Binding the exposed strand of a Sen15 domain

The site on this target is the open edge of a β-sheet, and it poses two problems at once. The edge strand has backbone groups left without partners, which a binder can satisfy by laying a strand of its own alongside. The side chains around that edge are mixed: leucines, isoleucines and tyrosines make oily patches, while arginine, lysine and aspartate stand close by. A binder has to cover the oil without burying a charge that has no partner.

The target is the tRNA-splicing endonuclease subunit Sen15 domain-containing protein from Calliphoridae, the blow flies. The binder is a 69-residue minibinder. Every structure and every outcome described here is computed, and none has been measured in the laboratory.

Target sequence: MKFLTVIDDFKKLGCNQQAQCAVACRIYLDLILDKKYSSVDKCYDNSLQLLFFKAENIEKKKFIILPSLIVQELDLDIVNKLKRKELNDGSFLLALCDTSSNILYYRLFED

Starting binder sequence: QKFEILGGTFSEKVQKAAEKIVKQLDENLDESFEVYLSLVKDLDEEERENLYGIFAKLYSIHAQARRQQ

Structure prediction before any mutation:
């Protein structure tokens, strides 16, 4: 899947923020090509203005994955709102990306 | 444990240091900067820059989580 096709999908979902689309694309391709997730659905929450993924890995474990640029401020209240709306029986991951396109996957547990 | 690193694309040294930082952030937020300082001594300039970015981001997330409790 080409980079530009993935970016276009995010724009069609309603995300017009170039940096968010680029980070999400980097994470999407890592999940599909390198981590070999069995499915990764592209989602956009318009009220929160967040691109995120509903994903299943090869072991059939379910994830909600939120891309985030490391240098950008992240409001945990917004993250928790998304988590409450979308997370059921799986895990919530922050996919933290730096300006050199390095990634850190960071799991948040439910209490 | 509320948080954990599941992987990434940073160097092995940076990834391992980040894992130690996460454990410290969970156990004692107030002492986490001293642990960070001890870990950067063994890193090169690029690795230190990478770990600083990770530390600052994770510290902010953990500080917000602590404040919400």
């Amino acid at each position: 899947m080409k980079f530009l096709t993935v970016i276009d999908d995010f724009k069609k979902l309603g995300c017009n923020q170039q940096a968010q689309c680029a980070v999400a694309c980097r994470i999407y391709l890592d999940l599909i090509l390198d981590k070999k997730y069995s499915s990764v659905d592209k989602c956009y929450d318009n009220s929160l203005q967040l691109l995120f993924f509903k994903a299943e890995n090869i072991e059939k474990k379910k994830f909600i994955i939120l891309p985030s640029l490391i240098v950008q401020e992240l409001d945990l209240d917004i993250v928790n709102k998304l988590k409450r709306k979308e997370l059921n029986d799986g895990s919530f991951l922050l996919a933290l990306c730096d300006t050199s396109s390095n990634i850190l996957y960071y799991r948040l547990f439910e209490d | 444990q509320k948080f954990e690193i599941l992987g990434g694309t940073f160097s092995e040294k940076v990834q391992k240091a980040a894992e130690k930082i996460v454990k410290q952030l969970d156990e004692n937020l107030d002492e986490s900067f001293e642990v960070y300082l001890s870990l950067v001594k063994d890193l090169d300039e690029e690795e230190r820059e990478n770990l600083y970015g990770i530390f600052a981001k994770l510290y902010s997330i953990h500080a917000q989580a602590r404040r919400q409790q």

In the starting model, the binder's first strand (K2 to G7) pairs with the target strand that runs from S101 to F109. Binder F3 and I5 lie against target L104, Y106 and L108, while binder E4 forms a salt bridge with target R107. The loop after the strand brings in T9 and F10. The binder's third helix covers a second patch, target L74, L76 and L96, using K57, L58, Q64 and Q68. Each candidate below carries one edit to the parent sequence, which is the best design so far.

The first candidate is I61T, on the third helix, and it comes out behind in the prediction. In the parent sequence, I61 only grazes target L74, L76 and L94. T61 has equally light contact, now with L76 and Y106. Nearby, binder K57 loses its hydrogen bonds to S68 and to the backbone of L69. Threonine offers less oily surface than isoleucine, which may matter beside these leucines. The parent sequence stays as it was.

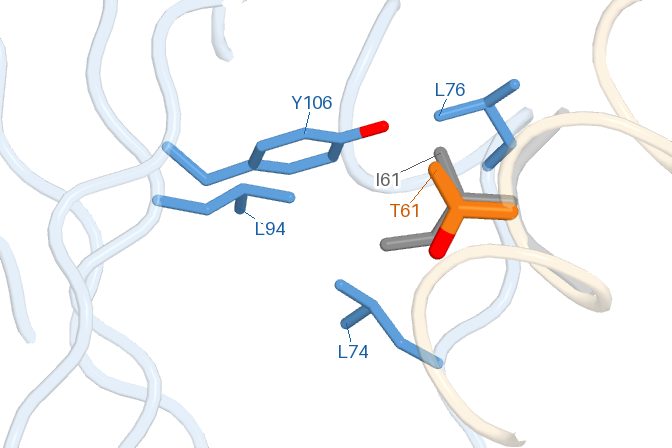
Close-up of I61T with target L74, L76, L94 and Y106; the old side chain is gray, the new one orange and the target's residues blue. These views use one predicted model apiece and draw its polar contacts as dashes; the text counts only contacts that most of the models share.

I61W, at the same helix position, is computed to be unfavorable by a wide margin. The large aromatic ring reaches more of the target than isoleucine did, resting against L74, L76, V79 and L94. The same K57 hydrogen bonds disappear, along with that lysine's contact with L74. Tryptophan is much bulkier than isoleucine, so crowding is a possible reason, but the contact list alone does not explain the size of the drop. I61 is kept.

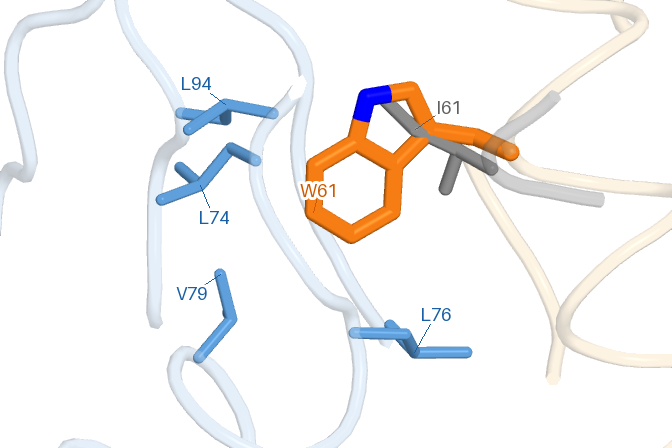
Close-up of I61W with target L74, L76, V79 and L94.

I61A takes the position the other way, to a very small side chain, and carries a large predicted loss. A61 retains only slight contact with target L74 and L76, and the touch on L94 is gone. Binder Q68, further along the helix, also loses its contact with L76, although H62 now lies against Y106. Alanine probably leaves too little oily surface here. The parent sequence is again unchanged.

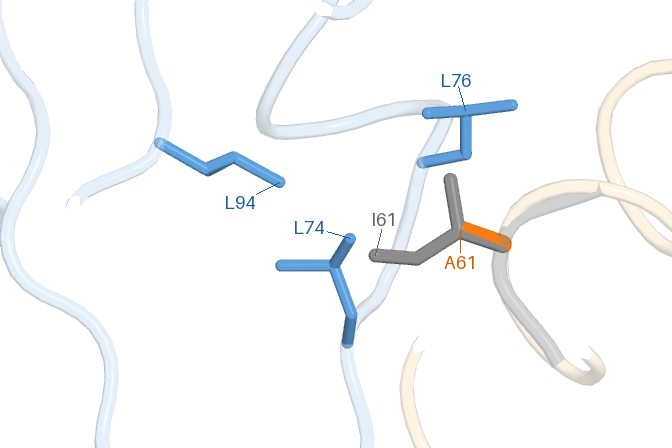
Close-up of I61A with target L74, L76 and L94.

H62P, one residue along the same helix, is expected to be a much weaker binder. H62 hydrogen-bonds to target Y106, and P62 has no lasting contact with the target at all. K57 loses its bonds to S68 and the L69 backbone, and Q68 lets go of L76. Proline cannot supply the backbone hydrogen that a helix normally uses, so a disturbed helix is a likely cause. This edit is not carried forward.

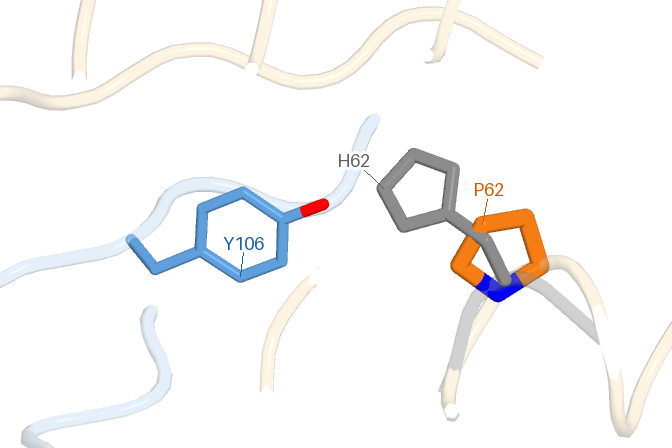
Close-up of H62P with target Y106.

F10Y, in the loop after the first strand, is predicted to be a gain. F10 sits among target D98, N102, I103 and L104. Y10 keeps all four contacts and adds a hydrogen bond to D98, which is plausibly the source of the improvement: the ring stays and its new hydroxyl finds a polar partner. K57 loses its bonds to S68 and the L69 backbone here too, so losing them does not by itself mark a poorer design. Y10 enters the parent sequence.

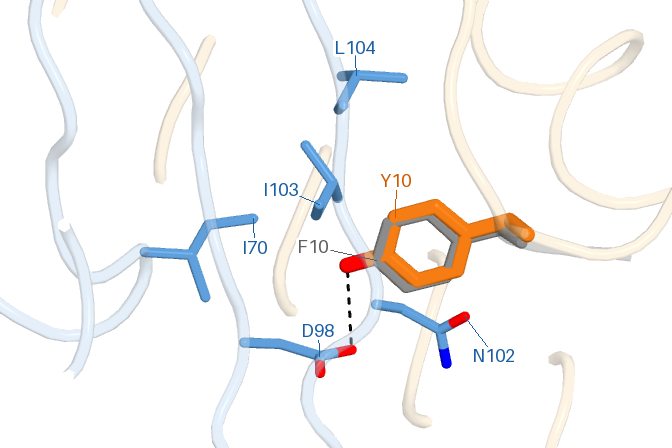
Close-up of F10Y with target I70, D98, N102, I103 and L104.

L58F, on the third helix, comes out behind in the prediction. L58 rests against target Y106. F58 reaches further, touching L96, L104 and Y106, while binder T9 loses its side-chain contact with I103. More contact does not mean a better score for this edit. The larger ring may fit less comfortably than leucine, though the contacts do not settle the matter. L58 stays.

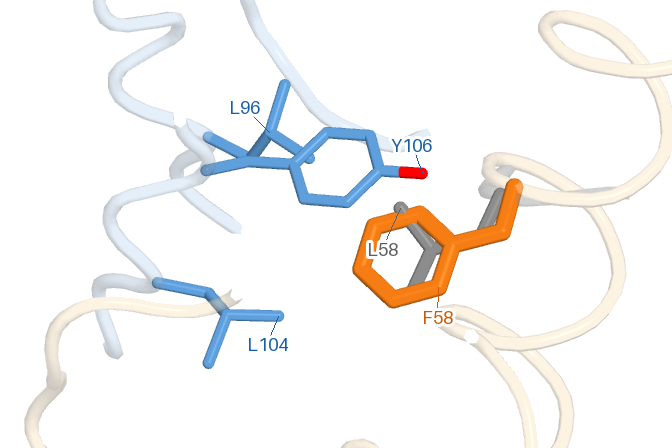
Close-up of L58F with target L96, L104 and Y106.

Q68L, near the end of the third helix, is predicted to make no real difference. Q68 hydrogen-bonds to target N80; L68 gives that up and lies against L76 instead. One reading is that a polar contact has been exchanged for an oily one of similar worth, since the position sits where both kinds of partner are in reach. The parent sequence keeps its glutamine.

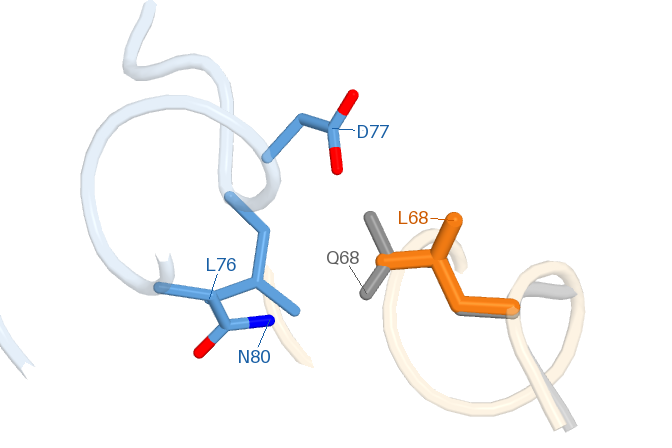
Close-up of Q68L with target L76, D77 and N80.

L6A, in the first strand, is expected to be a stronger binder. L6 covers target L93 and R107, and its backbone hydrogen-bonds with that of Y105. A6 drops both side-chain contacts, keeps the backbone bond and now touches Y105. Elsewhere, K2 reaches D111 and L58 reaches L104. The edit shows that the strand pairing does not need a large side chain here, but why the smaller one should be better is not clear from the contacts. A6 joins Y10 in the parent sequence.

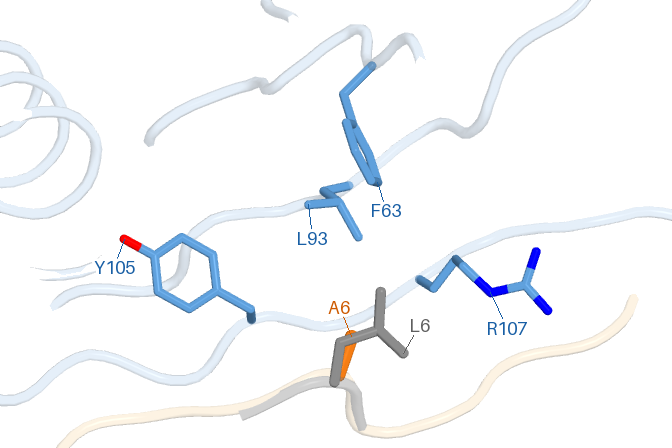
Close-up of L6A with target F63, L93, Y105 and R107.

G53Q, at the start of the contacting part of the third helix, leaves the prediction about level. G53 has no side chain and merely brushes target I70. Q53 settles against I70, and binder K2, far away in sequence, picks up a salt bridge with D111. Neither addition registers as an advantage. Glutamine is polar, so its contact with an isoleucine may be worth little. Glycine remains.

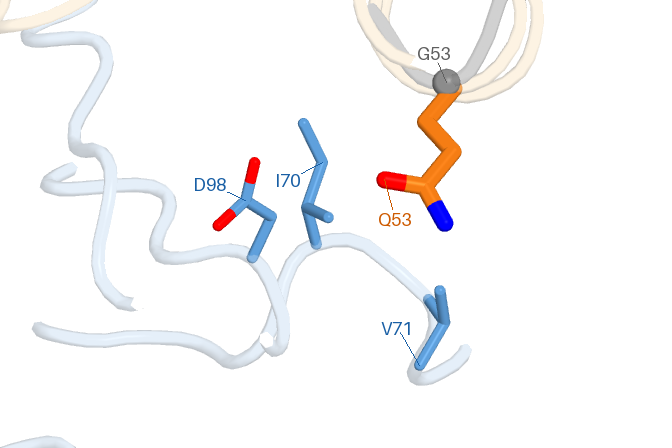
Close-up of G53Q with target I70, V71 and D98.

Y10L returns to the loop position and is computed to be strongly unfavorable. Y10 hydrogen-bonds to target D98 and lies against D98, N102, I103 and L104. L10 holds on to only N102 and L104. K57 regains its bonds to S68 and the L69 backbone, yet the outcome is still poor. Leucine is oily but has neither an aromatic ring nor a hydroxyl, and losing both is a reasonable explanation. Y10 stays.

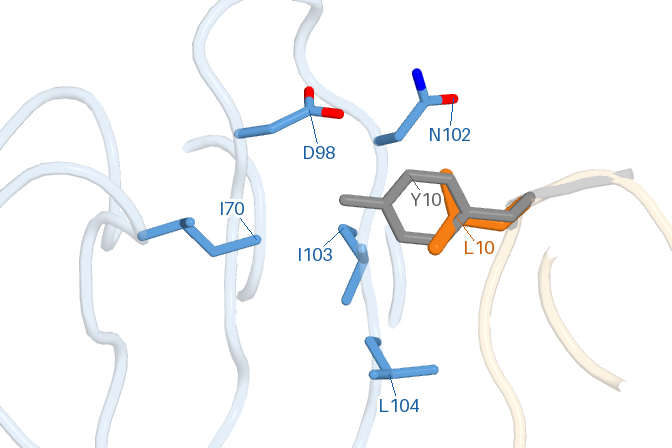
Close-up of Y10L with target I70, D98, N102, I103 and L104.

I5L, in the middle of the first strand, is predicted to be neutral. I5 lies against target L104 and Y106, and L5 touches the same two residues. Isoleucine and leucine are equally oily and almost the same size, so an even result fits the chemistry. The parent sequence retains I5.

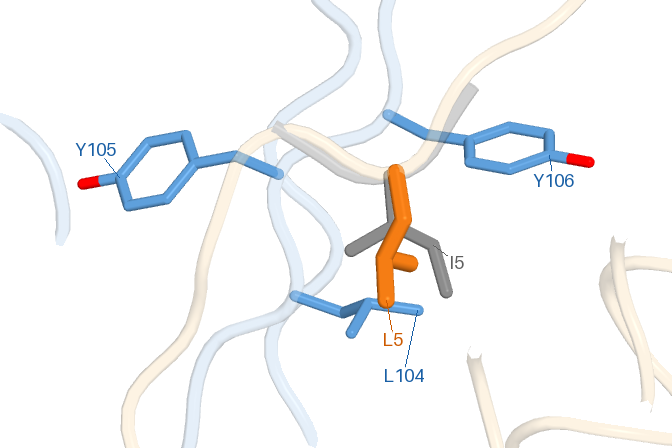
Close-up of I5L with target L104, Y105 and Y106.

V22T, on the first helix, also scores level with the parent sequence. V22 sits against target Y106. T22 keeps that contact and adds a hydrogen bond to the same tyrosine. The extra bond brings no predicted benefit, perhaps because threonine gives up some of valine's oily surface to make it. V22 is kept.

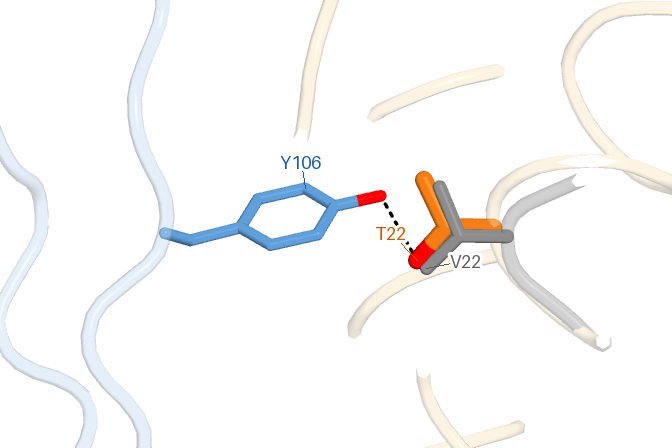
Close-up of V22T with target Y106.

L25M, further along the first helix, shows no meaningful predicted change. Neither L25 nor M25 has a lasting contact with the target, and nothing else at the interface shifts. Both side chains are oily and of similar size, so the binder itself has little reason to change either. L25 remains in the parent sequence.

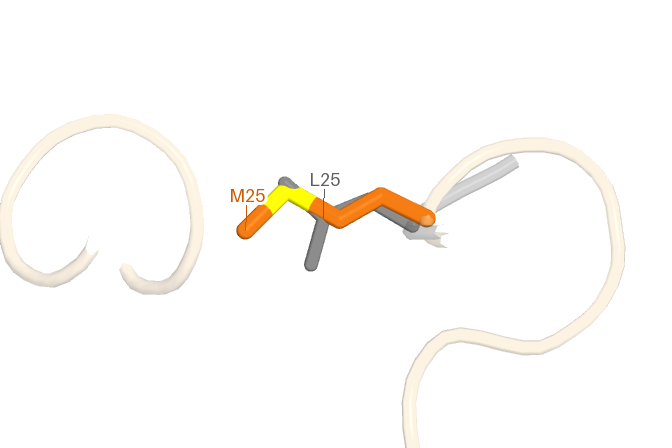
Close-up of L25M, where no target residue is close enough to be drawn.

G7E, at the end of the first strand, is computed to be about as favorable as its parent. G7 contributes a backbone hydrogen bond with target Y105. E7 preserves it and adds side-chain contact with Y105 and K35, while L58 loses its touch on L104. Glutamate and lysine carry opposite charges, so being neighbors should suit them, but no salt bridge forms in the model. Glycine stays.

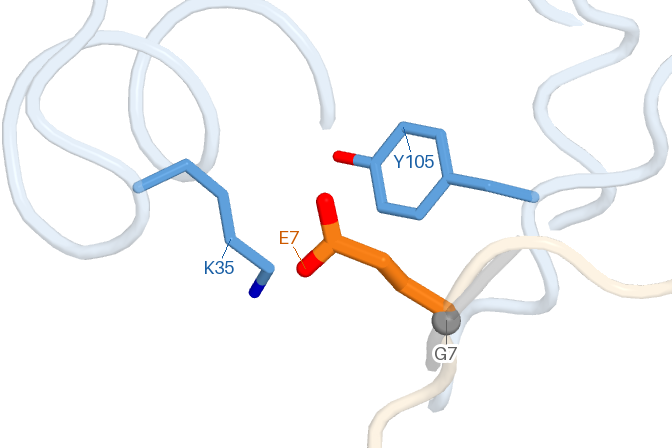
Close-up of G7E with target K35 and Y105.

F3L, in the first strand, carries a large predicted loss. F3 lies against target Y106 and L108, and L3 touches the same pair. The difference appears next door: Q1 loses its hydrogen bond to the backbone of F109, and K2 loses both its backbone pairing with F109 and its contact with D111. Leucine is oily but lacks the aromatic ring, which may be what holds this end of the strand in place. F3 is retained.

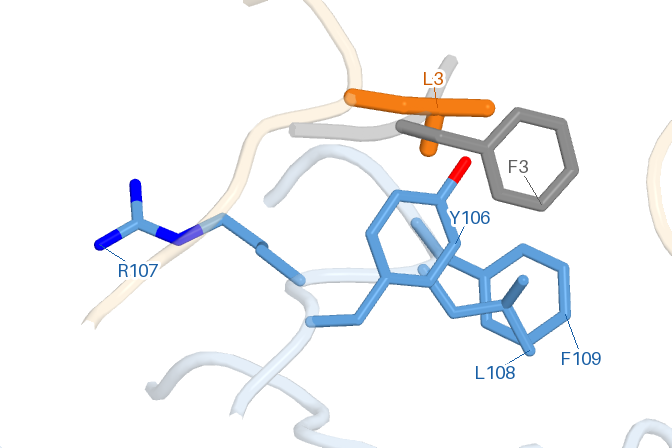
Close-up of F3L with target Y106, R107, L108 and F109.

F3E puts a negative charge at the same position and is expected to be a weaker binder, though by less than F3L. E3 still reaches Y106 and L108, and the same Q1 and K2 contacts vanish. On the third helix, I54 gains I70, and K57 recovers its bonds to S68 and the L69 backbone. The two edits have the missing aromatic ring in common, so oiliness alone does not account for the results. F3 stays.

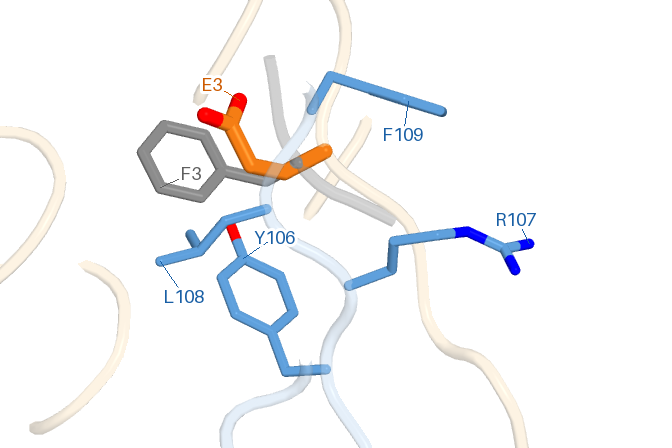
Close-up of F3E with target Y106, R107, L108 and F109.

I61K goes back to the third helix and comes out far behind in the prediction. In the current parent sequence, I61 lightly touches target L76 and L94. K61 lies against L76 and hydrogen-bonds to the backbone of L74. In exchange, K57 loses its contacts with L74 and L96, and Q64 loses its own bond to the L74 backbone. A positive charge among leucines is a likely burden. I61 is kept.

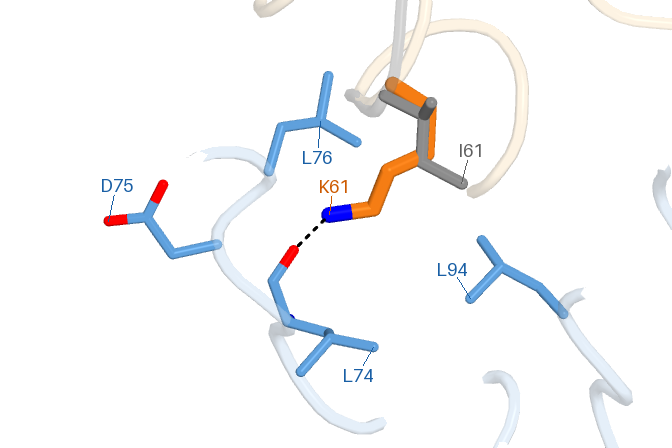
Close-up of I61K with target L74, D75, L76 and L94.

G53V, also on the third helix, is predicted to be on a par with the parent sequence. Where G53 only brushes target I70, V53 rests firmly against it, and I61 gains contact with Y106. Valine is oily and suits isoleucine, yet the added contact yields no predicted gain, just as with glutamine at this position. The parent sequence is unchanged.

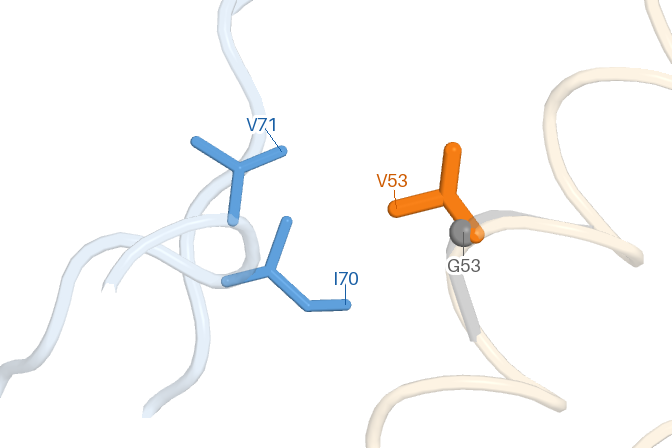
Close-up of G53V with target I70 and V71.

The best design overall is therefore the starting sequence with L6A/F10Y, and together the two edits give a large predicted gain over the start.

Final binder sequence: QKFEIAGGTYSEKVQKAAEKIVKQLDENLDESFEVYLSLVKDLDEEERENLYGIFAKLYSIHAQARRQQ

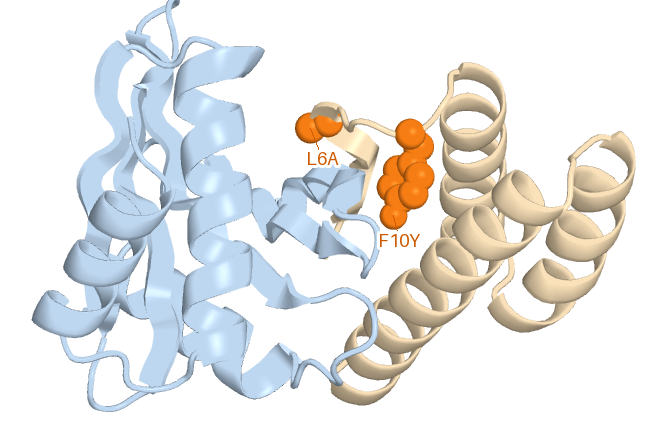
The whole final complex, with the target pale blue, the binder pale orange and the side chains that differ from the start, A6 and Y10, as orange spheres.

What the predictions favor is a binder strand paired along target I103 to F109, with side chains chosen position by position. Position 3 should be aromatic, because both leucine and glutamate lose ground there. Position 5 takes either isoleucine or leucine against L104 and Y106. At position 6, small alanine is preferred to leucine, for reasons the contacts leave open. Position 10 wants an aromatic ring with a hydroxyl facing D98: tyrosine beats phenylalanine, and leucine falls far behind tyrosine.

On the third helix, position 61 favors isoleucine. Smaller, larger, polar and charged replacements all lose there, even when they touch more of the target. Position 58 prefers leucine to phenylalanine. Proline is best avoided at position 62, although that single edit cannot separate the loss of histidine's bond to Y106 from damage to the helix. Positions 7, 22, 25, 53 and 68 tolerate the changes tried, so they offer freedom more than predicted gain. K2, E4, T9, K57 and Q64 also contact the target in the final model, but no edit tests them directly, so their importance is only suggested. The broader lesson is that an added contact is not a predicted improvement in itself: what matters is whether size, polarity and charge suit the spot, and whether neighboring contacts survive.